# Notebook: a nanobody on a DUF6980 domain

The surface the binder covers is the exposed edge of a β-strand, flanked by a helix bearing aromatic and acidic side chains and by nearby loops. It belongs to a DUF6980 domain-containing protein from Eubacteriales. The binder is a nanobody that reaches this surface mainly with its third loop, CDR3. Structures and outcomes here are all computed, so every effect on binding is a model's prediction, not a measurement.

Target sequence: MMTFCCEDMKNNINTNCCEHNEKFQCSDSLIYYDLIFDEYGLIVHDGGNSYILIKFCPWCGAELPESKRDKWFEELEQLGYDSPYDKEIPQKYKSDKWYR

Starting nanobody, the first incumbent: QVQLVESGGGLVQAGDSLTLSCAASGRTDSIKYMGWFRQHPGKEREFVASIRWKSGSTYYADSVKGRFTISRDDVKNMVYLQMNSLKPEDTAVYYCAAEDSRRVLGGPDRFVYWGQGTQVTVSS

Predicted starting complex, target first:
């Protein structure tokens, strides 16, 4: 289903050294992919859940998609939703359906 | 990568004015928004005001509209909160926060950088 730019990217994203799937707490986890925003980032292992967006794969050099995070917020605002916390947002915005 | 330091808090009386300052340092070239939140005792943080860094567009919570003004100095990387007509209900710890275009959160929250807070106390 998910096609990655190379095997190293695939392996890092799919590797989870934590039984409970807490990627941000797994020190071996380097890359986070967010399907909703179509963005890749280097995980900041500081006890939080932040990451630094990247433009190119660190292994194969392929150009990664530009983050759709700003567009996601803009589209929901235009539709009259005040924040991402609104439980009534259209279902397509809870997956990649809003941009595919 | 970005540090935020608040100043200007203190004890004032109802009806007084107070200006809070926030200095941003470090890798500030990618900041999109800066803003202010406050936390009342025993409550969650609540939004107060924000400013879009490039355009200067401002946004306010309803509870402070007309009384508070957010502004910025883009040369000094400072953001200010001018608080007028203060009420006892404005008593809170005020936090500076920043949204970054490069470093983001894995959830719907937008503000990834936070200061340590400055106390504002308004006595009646």
């Amino acid at each position: 289903m998910m096609t990655f730019c190379c095997e190293d990217m695939k392996n890092n994203i799919n590797t989870n050294c934590c039984e409970h799937n807490e990627k941000f707490q797994c020190s071996d986890s380097l890359i986070y992919y967010d399907l909703i925003f179509d963005e890749y980032g280097l995980i900041v292992h500081d006890g939080g859940n932040s990451y630094i967006l990247i433009k190119f794969c660190p292994w194969c050099g392929a150009e990664l998609p530009e983050s759709k995070r700003d567009k996601w917020f803009e589209e929901l605002e235009q539709l009259g939703y005040d924040s991402p916390y609104d439980k009534e947002i259209p279902q397509k915005y809870k997956s990649d359906k809003w941009y595919r | 990568q970005v540090q935020l330091v608040e100043s200007g808090g203190g004890l004032v009386q109802a009806g007084d004015s107070l200006t809070l300052s926030c200095a941003a340092s470090g890798r500030t070239d990618s900041i999109k928004y800066m803003g202010w939140f406050r936390q009342h005792p025993g409550k969650e943080r609540e939004f107060v005001a924000s400013i879009r860094w490039k355009s200067g567009s401002t946004y306010y919570a309803d509870s402070v509209k007309g009384r508070f003004t957010i502004s910025r100095d883009d040369v000094k990387n400072m953001v200010y909160l001018q608080m007028n007509s203060l009420k006892p209900e404005d008593t809170a710890v005020y936090y500076c926060a920043a949204e970054d275009s490069r470093r983001v959160l894995g959830g719907p929250d937008r503000f990834v950088y936070w200061g340590q807070g400055t106390q504002v106390t308004v006595s009646s």

Numbering is sequential along each chain. Edits are always in the binder; the residues they touch are the target's.

In the starting pose, CDR3 residues R102, V104 and G106 pair backbone to backbone with target L53, Y51 and N49, so the loop runs along the strand like an extra strand. Around that core, binder K32 in CDR1 forms a salt bridge with D70, and binder R110 lies against F73 on the helix.

## 1. R103G + G106K + R110H

All three edits are in CDR3. R103 packs on target V44, S50 and I52, with a salt bridge to D46 and a hydrogen bond to S50. G106 pairs with N49 through backbone, and R110 packs on F73.

The mutant ranks far worse than the incumbent, which stays. No reliable contacts can be read from its model. One likely problem is G106K, which puts a long, charged side chain where there was none.

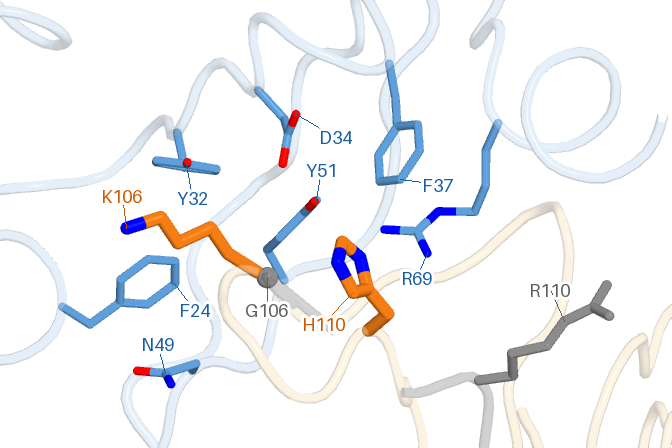
Close-up of G106K and R110H near target F24, N49, Y51 and R69, with old side chains gray, new ones orange and target residues blue. Here and below, any dashes link polar atoms that lie close in one sampled model; only those that persist from model to model count as bonds in the text.

## 2. R103T + P108F + R110E

R103 again gives up its place beside D46 and S50. P108, further along CDR3, packs on target P84 and Y85, and R110 on F73.

This mutant is predicted to destabilize the complex by a large margin, so the starting design is still the incumbent. The new side chains have no dependable pose. R110E may hurt most plainly: it reverses a charge beside a helix that carries acidic D70, E74 and E77.

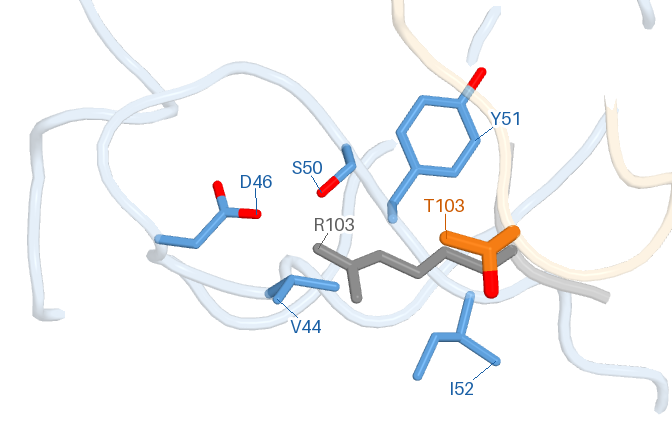
Close-up of R103T with target V44, D46, S50, Y51 and I52.

## 3. K32H + S101W + P108M

K32 holds the salt bridge to target D70. S101, in CDR3, makes only slight contact with L53, and P108 packs on P84 and Y85.

The result ranks far worse, and the incumbent is unchanged. The model is too uncertain to show what replaces the old contacts. Histidine is mostly uncharged at neutral pH, so a weaker attraction to D70 is a plausible part of the loss.

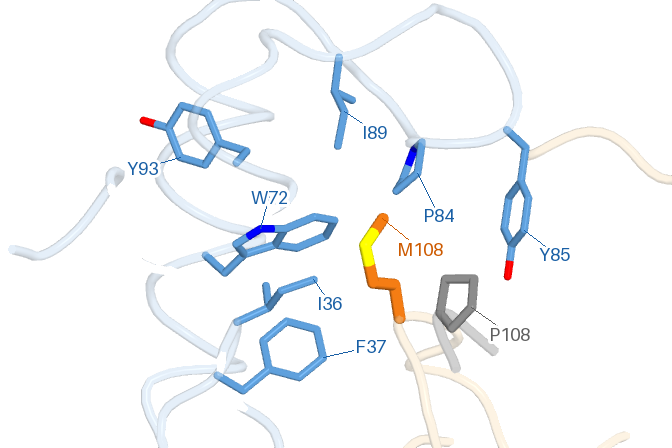
Close-up of P108M with target I36, F37, W72, P84 and Y85.

## 4. R102S + V104E

These edits fall on the strand-pairing stretch. R102 bonds to L53 backbone to backbone; V104 does the same with Y51, and its side chain packs on Y51, L53 and R69.

Far worse again, and the start is kept. No trustworthy pose emerges. V104E probably costs something by placing a charge where a greasy side chain had been nestled against Y51 and L53.

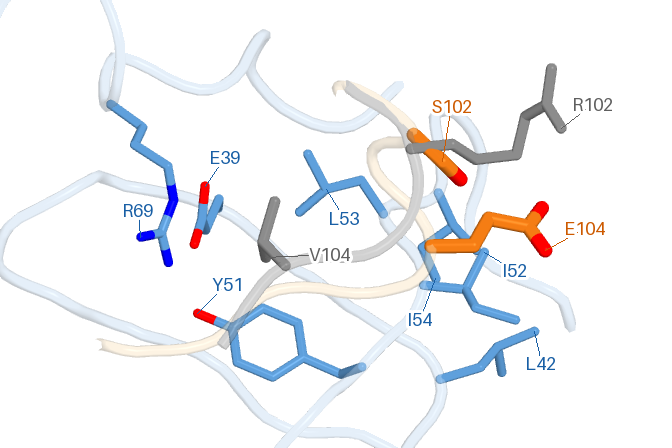
Close-up of V104E and R102S, laid onto the earlier design's pose, with target E39, Y51, L53 and R69.

## 5. K32M + R102V + V104S

The same two strand-pairing positions change, now together with K32 and its salt bridge to D70.

The mutant ranks worse, though not by the widest margins, and is not carried forward. Its contacts cannot be resolved. Serine is smaller and more polar than valine, so it likely fills the space by Y51 and L53 poorly.

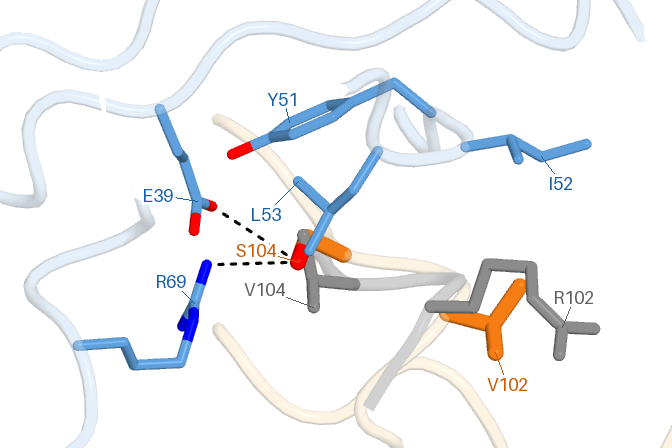
Close-up of V104S and R102V with target E39, Y51, I52, L53 and R69.

## 6. G106H + G107A + R110E

G106 contributes its backbone pairing with N49. G107 has only light contact with N49 and R69, while R110 packs on F73.

Predicted stability falls sharply, leaving the incumbent in place. The model offers no firm contacts. R110E once more sets a negative charge beside the acidic helix, a likely source of repulsion, though the glycine edits may share the blame.

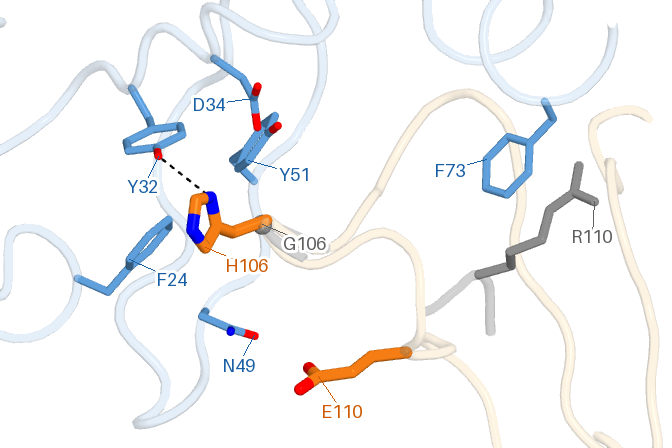
Close-up of G106H and R110E with target F24, Y32, N49, Y51 and F73.

## 7. V104I + L105E

V104 packs on Y51, L53 and R69. Its neighbor L105 packs on N49 and S50, and its backbone hydrogen-bonds to R69.

The pair ranks far worse, and the starting design holds. Nothing definite can be read at either position. V104I is a mild change, so L105E, which swaps a greasy side chain for a charged one, is the easier suspect; the two are not separated.

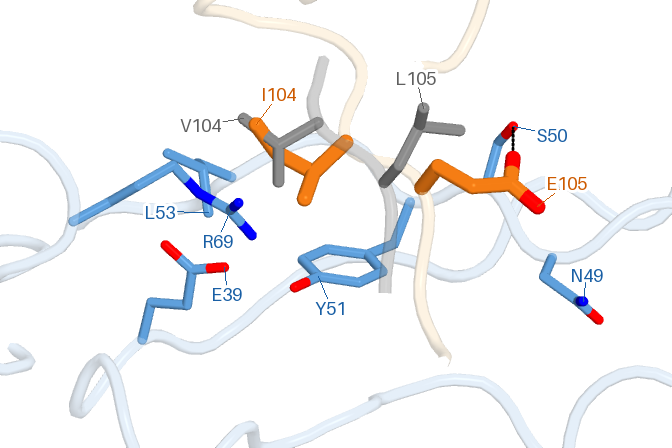
Close-up of V104I and L105E with target N49, S50, Y51, L53 and R69.

## 8. R103W + V104W + L105K

Three consecutive residues change: R103 beside D46 and S50, V104 against Y51 and L53, and L105 on N49 and S50.

The complex is predicted to be strongly destabilized, and the edits are dropped. The interface is not confidently placed. Two adjacent tryptophans are probably too bulky for a segment lying close along the strand.

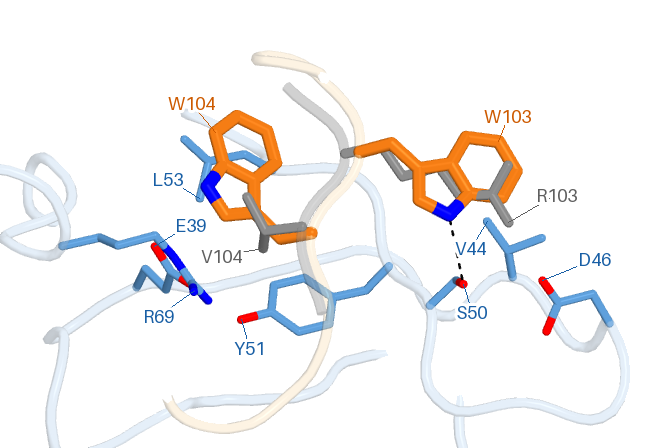
Close-up of V104W and R103W with target V44, D46, S50, Y51 and L53.

## 9. R103I + V112A

R103 makes the D46 salt bridge and the S50 hydrogen bond. V112, near the end of CDR3, only grazes target S50.

This mutant ranks far worse; the incumbent does not change. With no usable pose, the contacts do not explain why. Isoleucine cannot pair with D46, but whether that matters is not settled by this pair of edits.

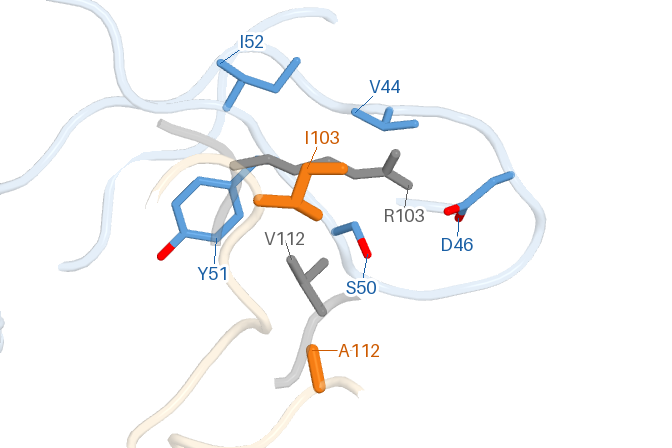
Close-up of R103I and V112A with target V44, D46, S50, Y51 and I52.

## 10. R103W + D109I + R110V

Besides R103, this mutant alters D109, which hydrogen-bonds to target Y85, and R110, which packs on F73.

It drops far below the incumbent, still the starting design. The replacement contacts are unresolved. R110V removes a positive charge next to the acidic helix, which may account for part of the loss.

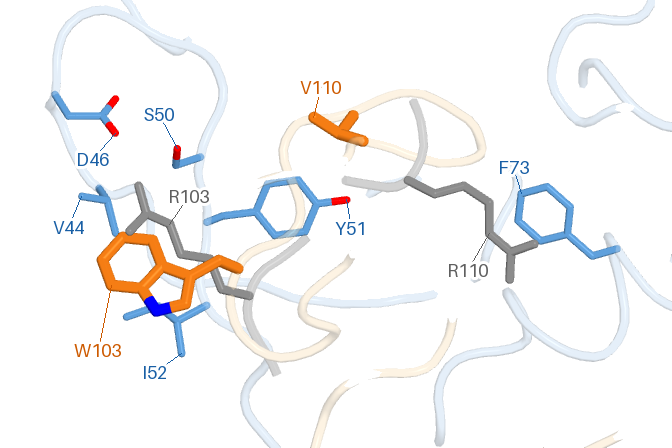
Close-up of R103W and R110V with target V44, D46, S50, I52 and F73.

## 11. R102A + V104F

R102 pairs with L53 through backbone, and V104 with Y51, its side chain also meeting L53 and R69.

The outcome is far worse, and neither edit is kept. No secure contacts appear. Phenylalanine is greasy like valine but much larger, so a lack of room is a reasonable guess.

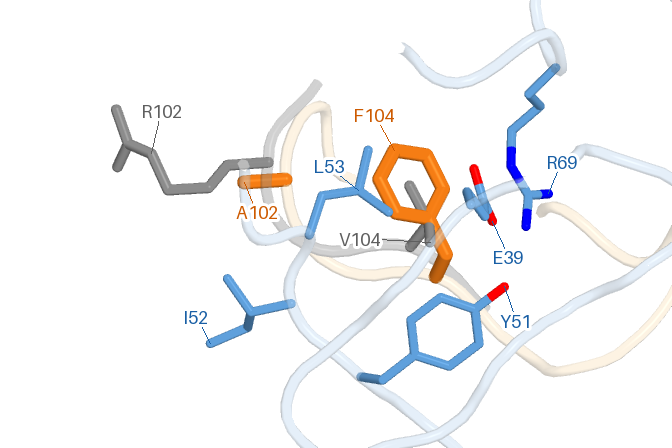
Close-up of V104F and R102A with target E39, Y51, I52, L53 and R69.

## 12. V104F + G107D + D109A

V104F returns with two new partners. G107 lightly touches N49 and R69; D109 hydrogen-bonds to Y85.

A large predicted destabilization follows, and the starting design remains the incumbent. The model gives no clear replacement contacts. Alanine's side chain cannot hydrogen-bond to Y85 as aspartate's does, one possible cost among three edits.

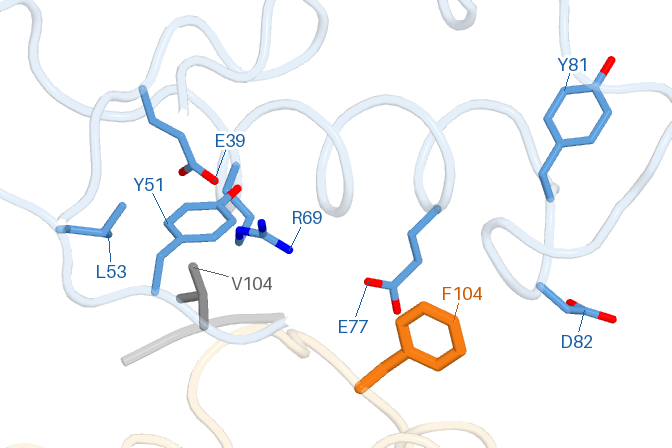
Close-up of V104F, laid onto the earlier design's pose, with target Y51, L53, R69, E77 and Y81.

## 13. R102N + G106F + G107T

R102 and G106 both pair by backbone, with L53 and N49 respectively, while G107 has its slight contact with N49 and R69.

The mutant ranks worse, so the incumbent stays. This time the pose is readable: both backbone pairings survive, and F106 packs on target F24, Y32 and N49. T107 still has only light contact, and P108 trades Y85 for F37. These contacts do not explain the drop.

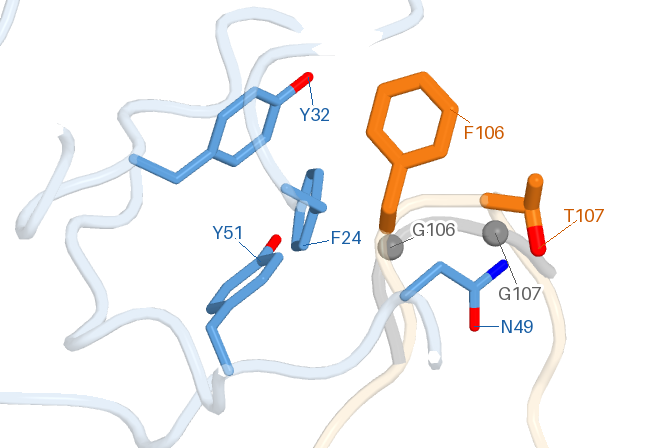
Close-up of G106F and G107T with target F24, Y32, N49 and Y51.

## 14. G106A + D109N

G106 offers its backbone to N49, and D109 hydrogen-bonds to Y85.

The mutant ranks better and becomes the new incumbent, carrying A106 and N109. A106 keeps the backbone pairing and adds packing on F24 and N49. N109 keeps the Y85 hydrogen bond and gains one from its backbone to R69, although P108 loses its packing on P84 and Y85. Asparagine may help by staying polar while shedding a negative charge near the acidic helix.

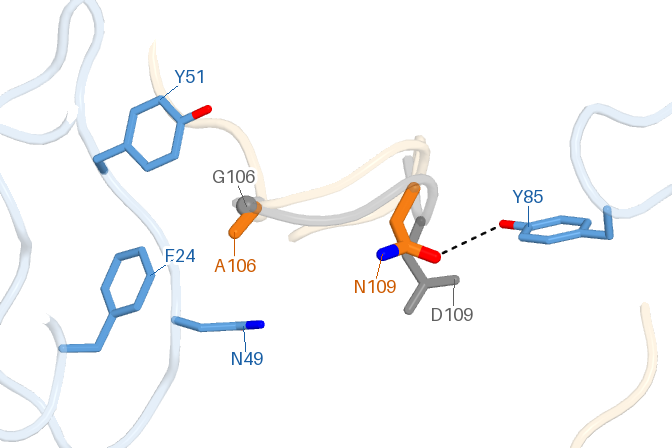
Close-up of G106A and D109N with target F24, N49, Y51 and Y85.

## 15. Y33R + L105I + P108F

In the new incumbent, Y33 of CDR1 has no steady contact with the target. L105 packs on N49 and S50 and hydrogen-bonds to R69 through its backbone. P108 now packs on W72.

The three edits together are predicted to stabilize the complex, and all are carried forward. F108 packs on I36, F37, W72 and I89. I105 keeps N49 and the R69 bond but loses S50, G107 loses a backbone hydrogen bond to R69, and R33 has no steady contact. The likeliest gain is F108, a large aromatic side chain among greasy neighbors, though no mutant isolates it.

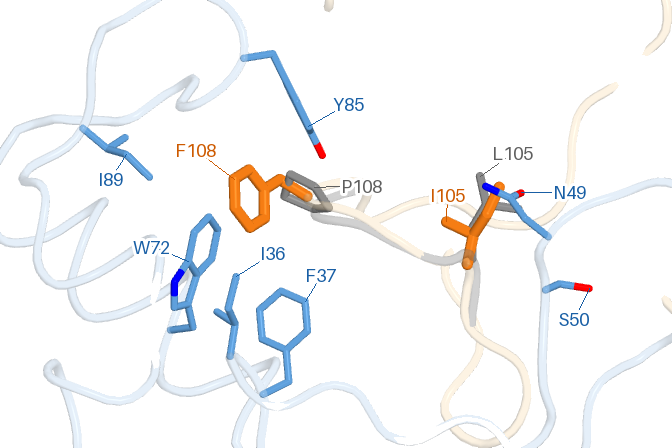
Close-up of P108F and L105I with target I36, F37, N49, W72 and I89.

## 16. F108T + N109D + R110T

F108 packs on the greasy group just described, N109 bonds to R69 through its backbone, and R110 packs on F73 with a salt bridge to E77.

This ranks worse than the incumbent, which is retained. T108 keeps only W72, D109 is left with a faint contact to R69, and T110 still meets F73 but has no salt bridge. A106 gains Y32 and G107 regains its R69 bond, while I105 loses N49. Threonine is probably too small to replace phenylalanine's packing.

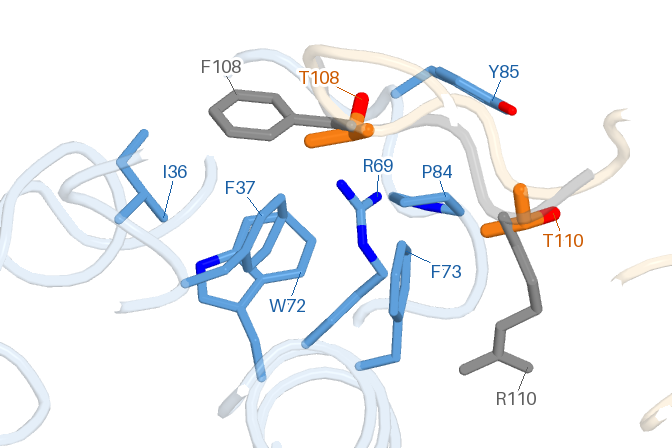
Close-up of F108T and R110T with target I36, F37, W72, F73 and P84.

## 17. S50N + E99N + R103I

Binder S50, in CDR2, has no steady contact with the target. E99, in CDR3, sits near D70, negative facing negative. R103 still has its D46 salt bridge, its bond to target S50, and packing on V44, S50 and I52.

The mutant ranks better and replaces the incumbent. N50 hydrogen-bonds to E77, and R33 now forms salt bridges with D70 and E74. I103 only brushes Y51 and I52, K32 loses D70, and I105 loses its N49 packing and R69 bond. Removing the repulsion between E99 and D70 is a plausible reason for the gain.

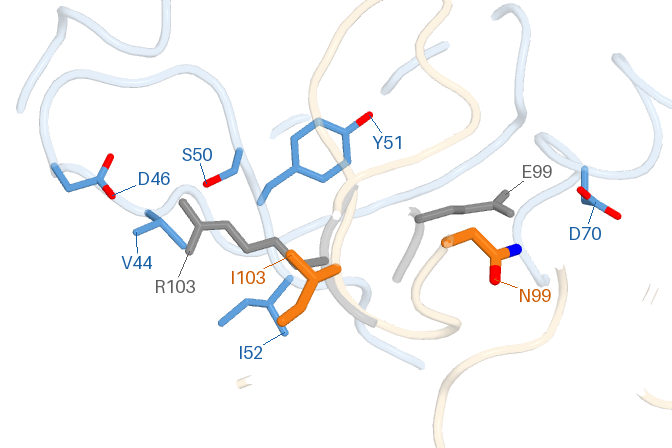
Close-up of R103I and E99N with target V44, D46, S50, I52 and D70.

## The final design

The last incumbent is the overall best, ranking far better than the start, with a confidently predicted interface. It carries Y33R, S50N, E99N, R103I, L105I, G106A, P108F and D109N.

Final nanobody: QVQLVESGGGLVQAGDSLTLSCAASGRTDSIKRMGWFRQHPGKEREFVANIRWKSGSTYYADSVKGRFTISRDDVKNMVYLQMNSLKPEDTAVYYCAANDSRIVIAGFNRFVYWGQGTQVTVSS

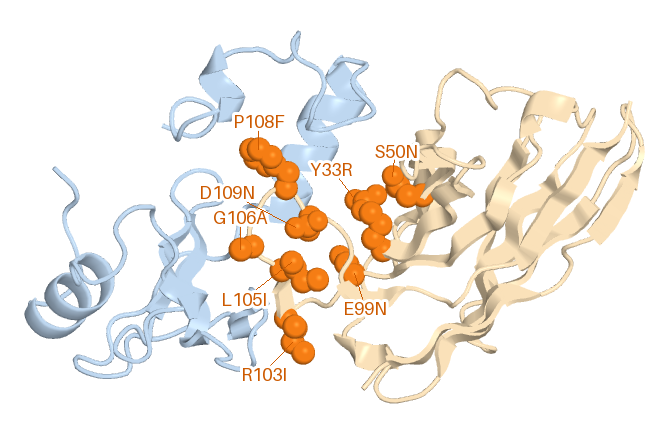
The whole final complex, with the target pale blue, the binder pale orange and the side chains that differ from the start as orange spheres.

## What this target wants from a binder

The predictions favor a CDR3 that runs along the target strand, with binder 102, 104 and 106 pairing backbone to backbone with L53, Y51 and N49. At 104 they favor valine: smaller, larger and charged replacements all came in losing mutants, always with other edits. At 106 a small residue looks best; alanine appears in a gain, while lysine, histidine and phenylalanine appear in losses.

At 108 a large aromatic suits the greasy patch of I36, F37 and W72. P108F did appear in an early losing mutant, but alongside R110E. The acidic helix favors positive charge: arginine at 110 reaches D70 and E77, and every replacement there came in a losing mutant. Arginine at 33 reaches D70 and E74 in the final pose, and R52 also pairs with E74.

Negative charge facing that helix is best avoided, as the edits at 99 and 110 suggest. At 109, asparagine is favored over aspartate, though never tested alone. Position 105 seems to prefer a greasy side chain to a charged one. Position 103 stays open: R103I sits in one losing mutant and in the final design, so its effect seems to depend on its companions.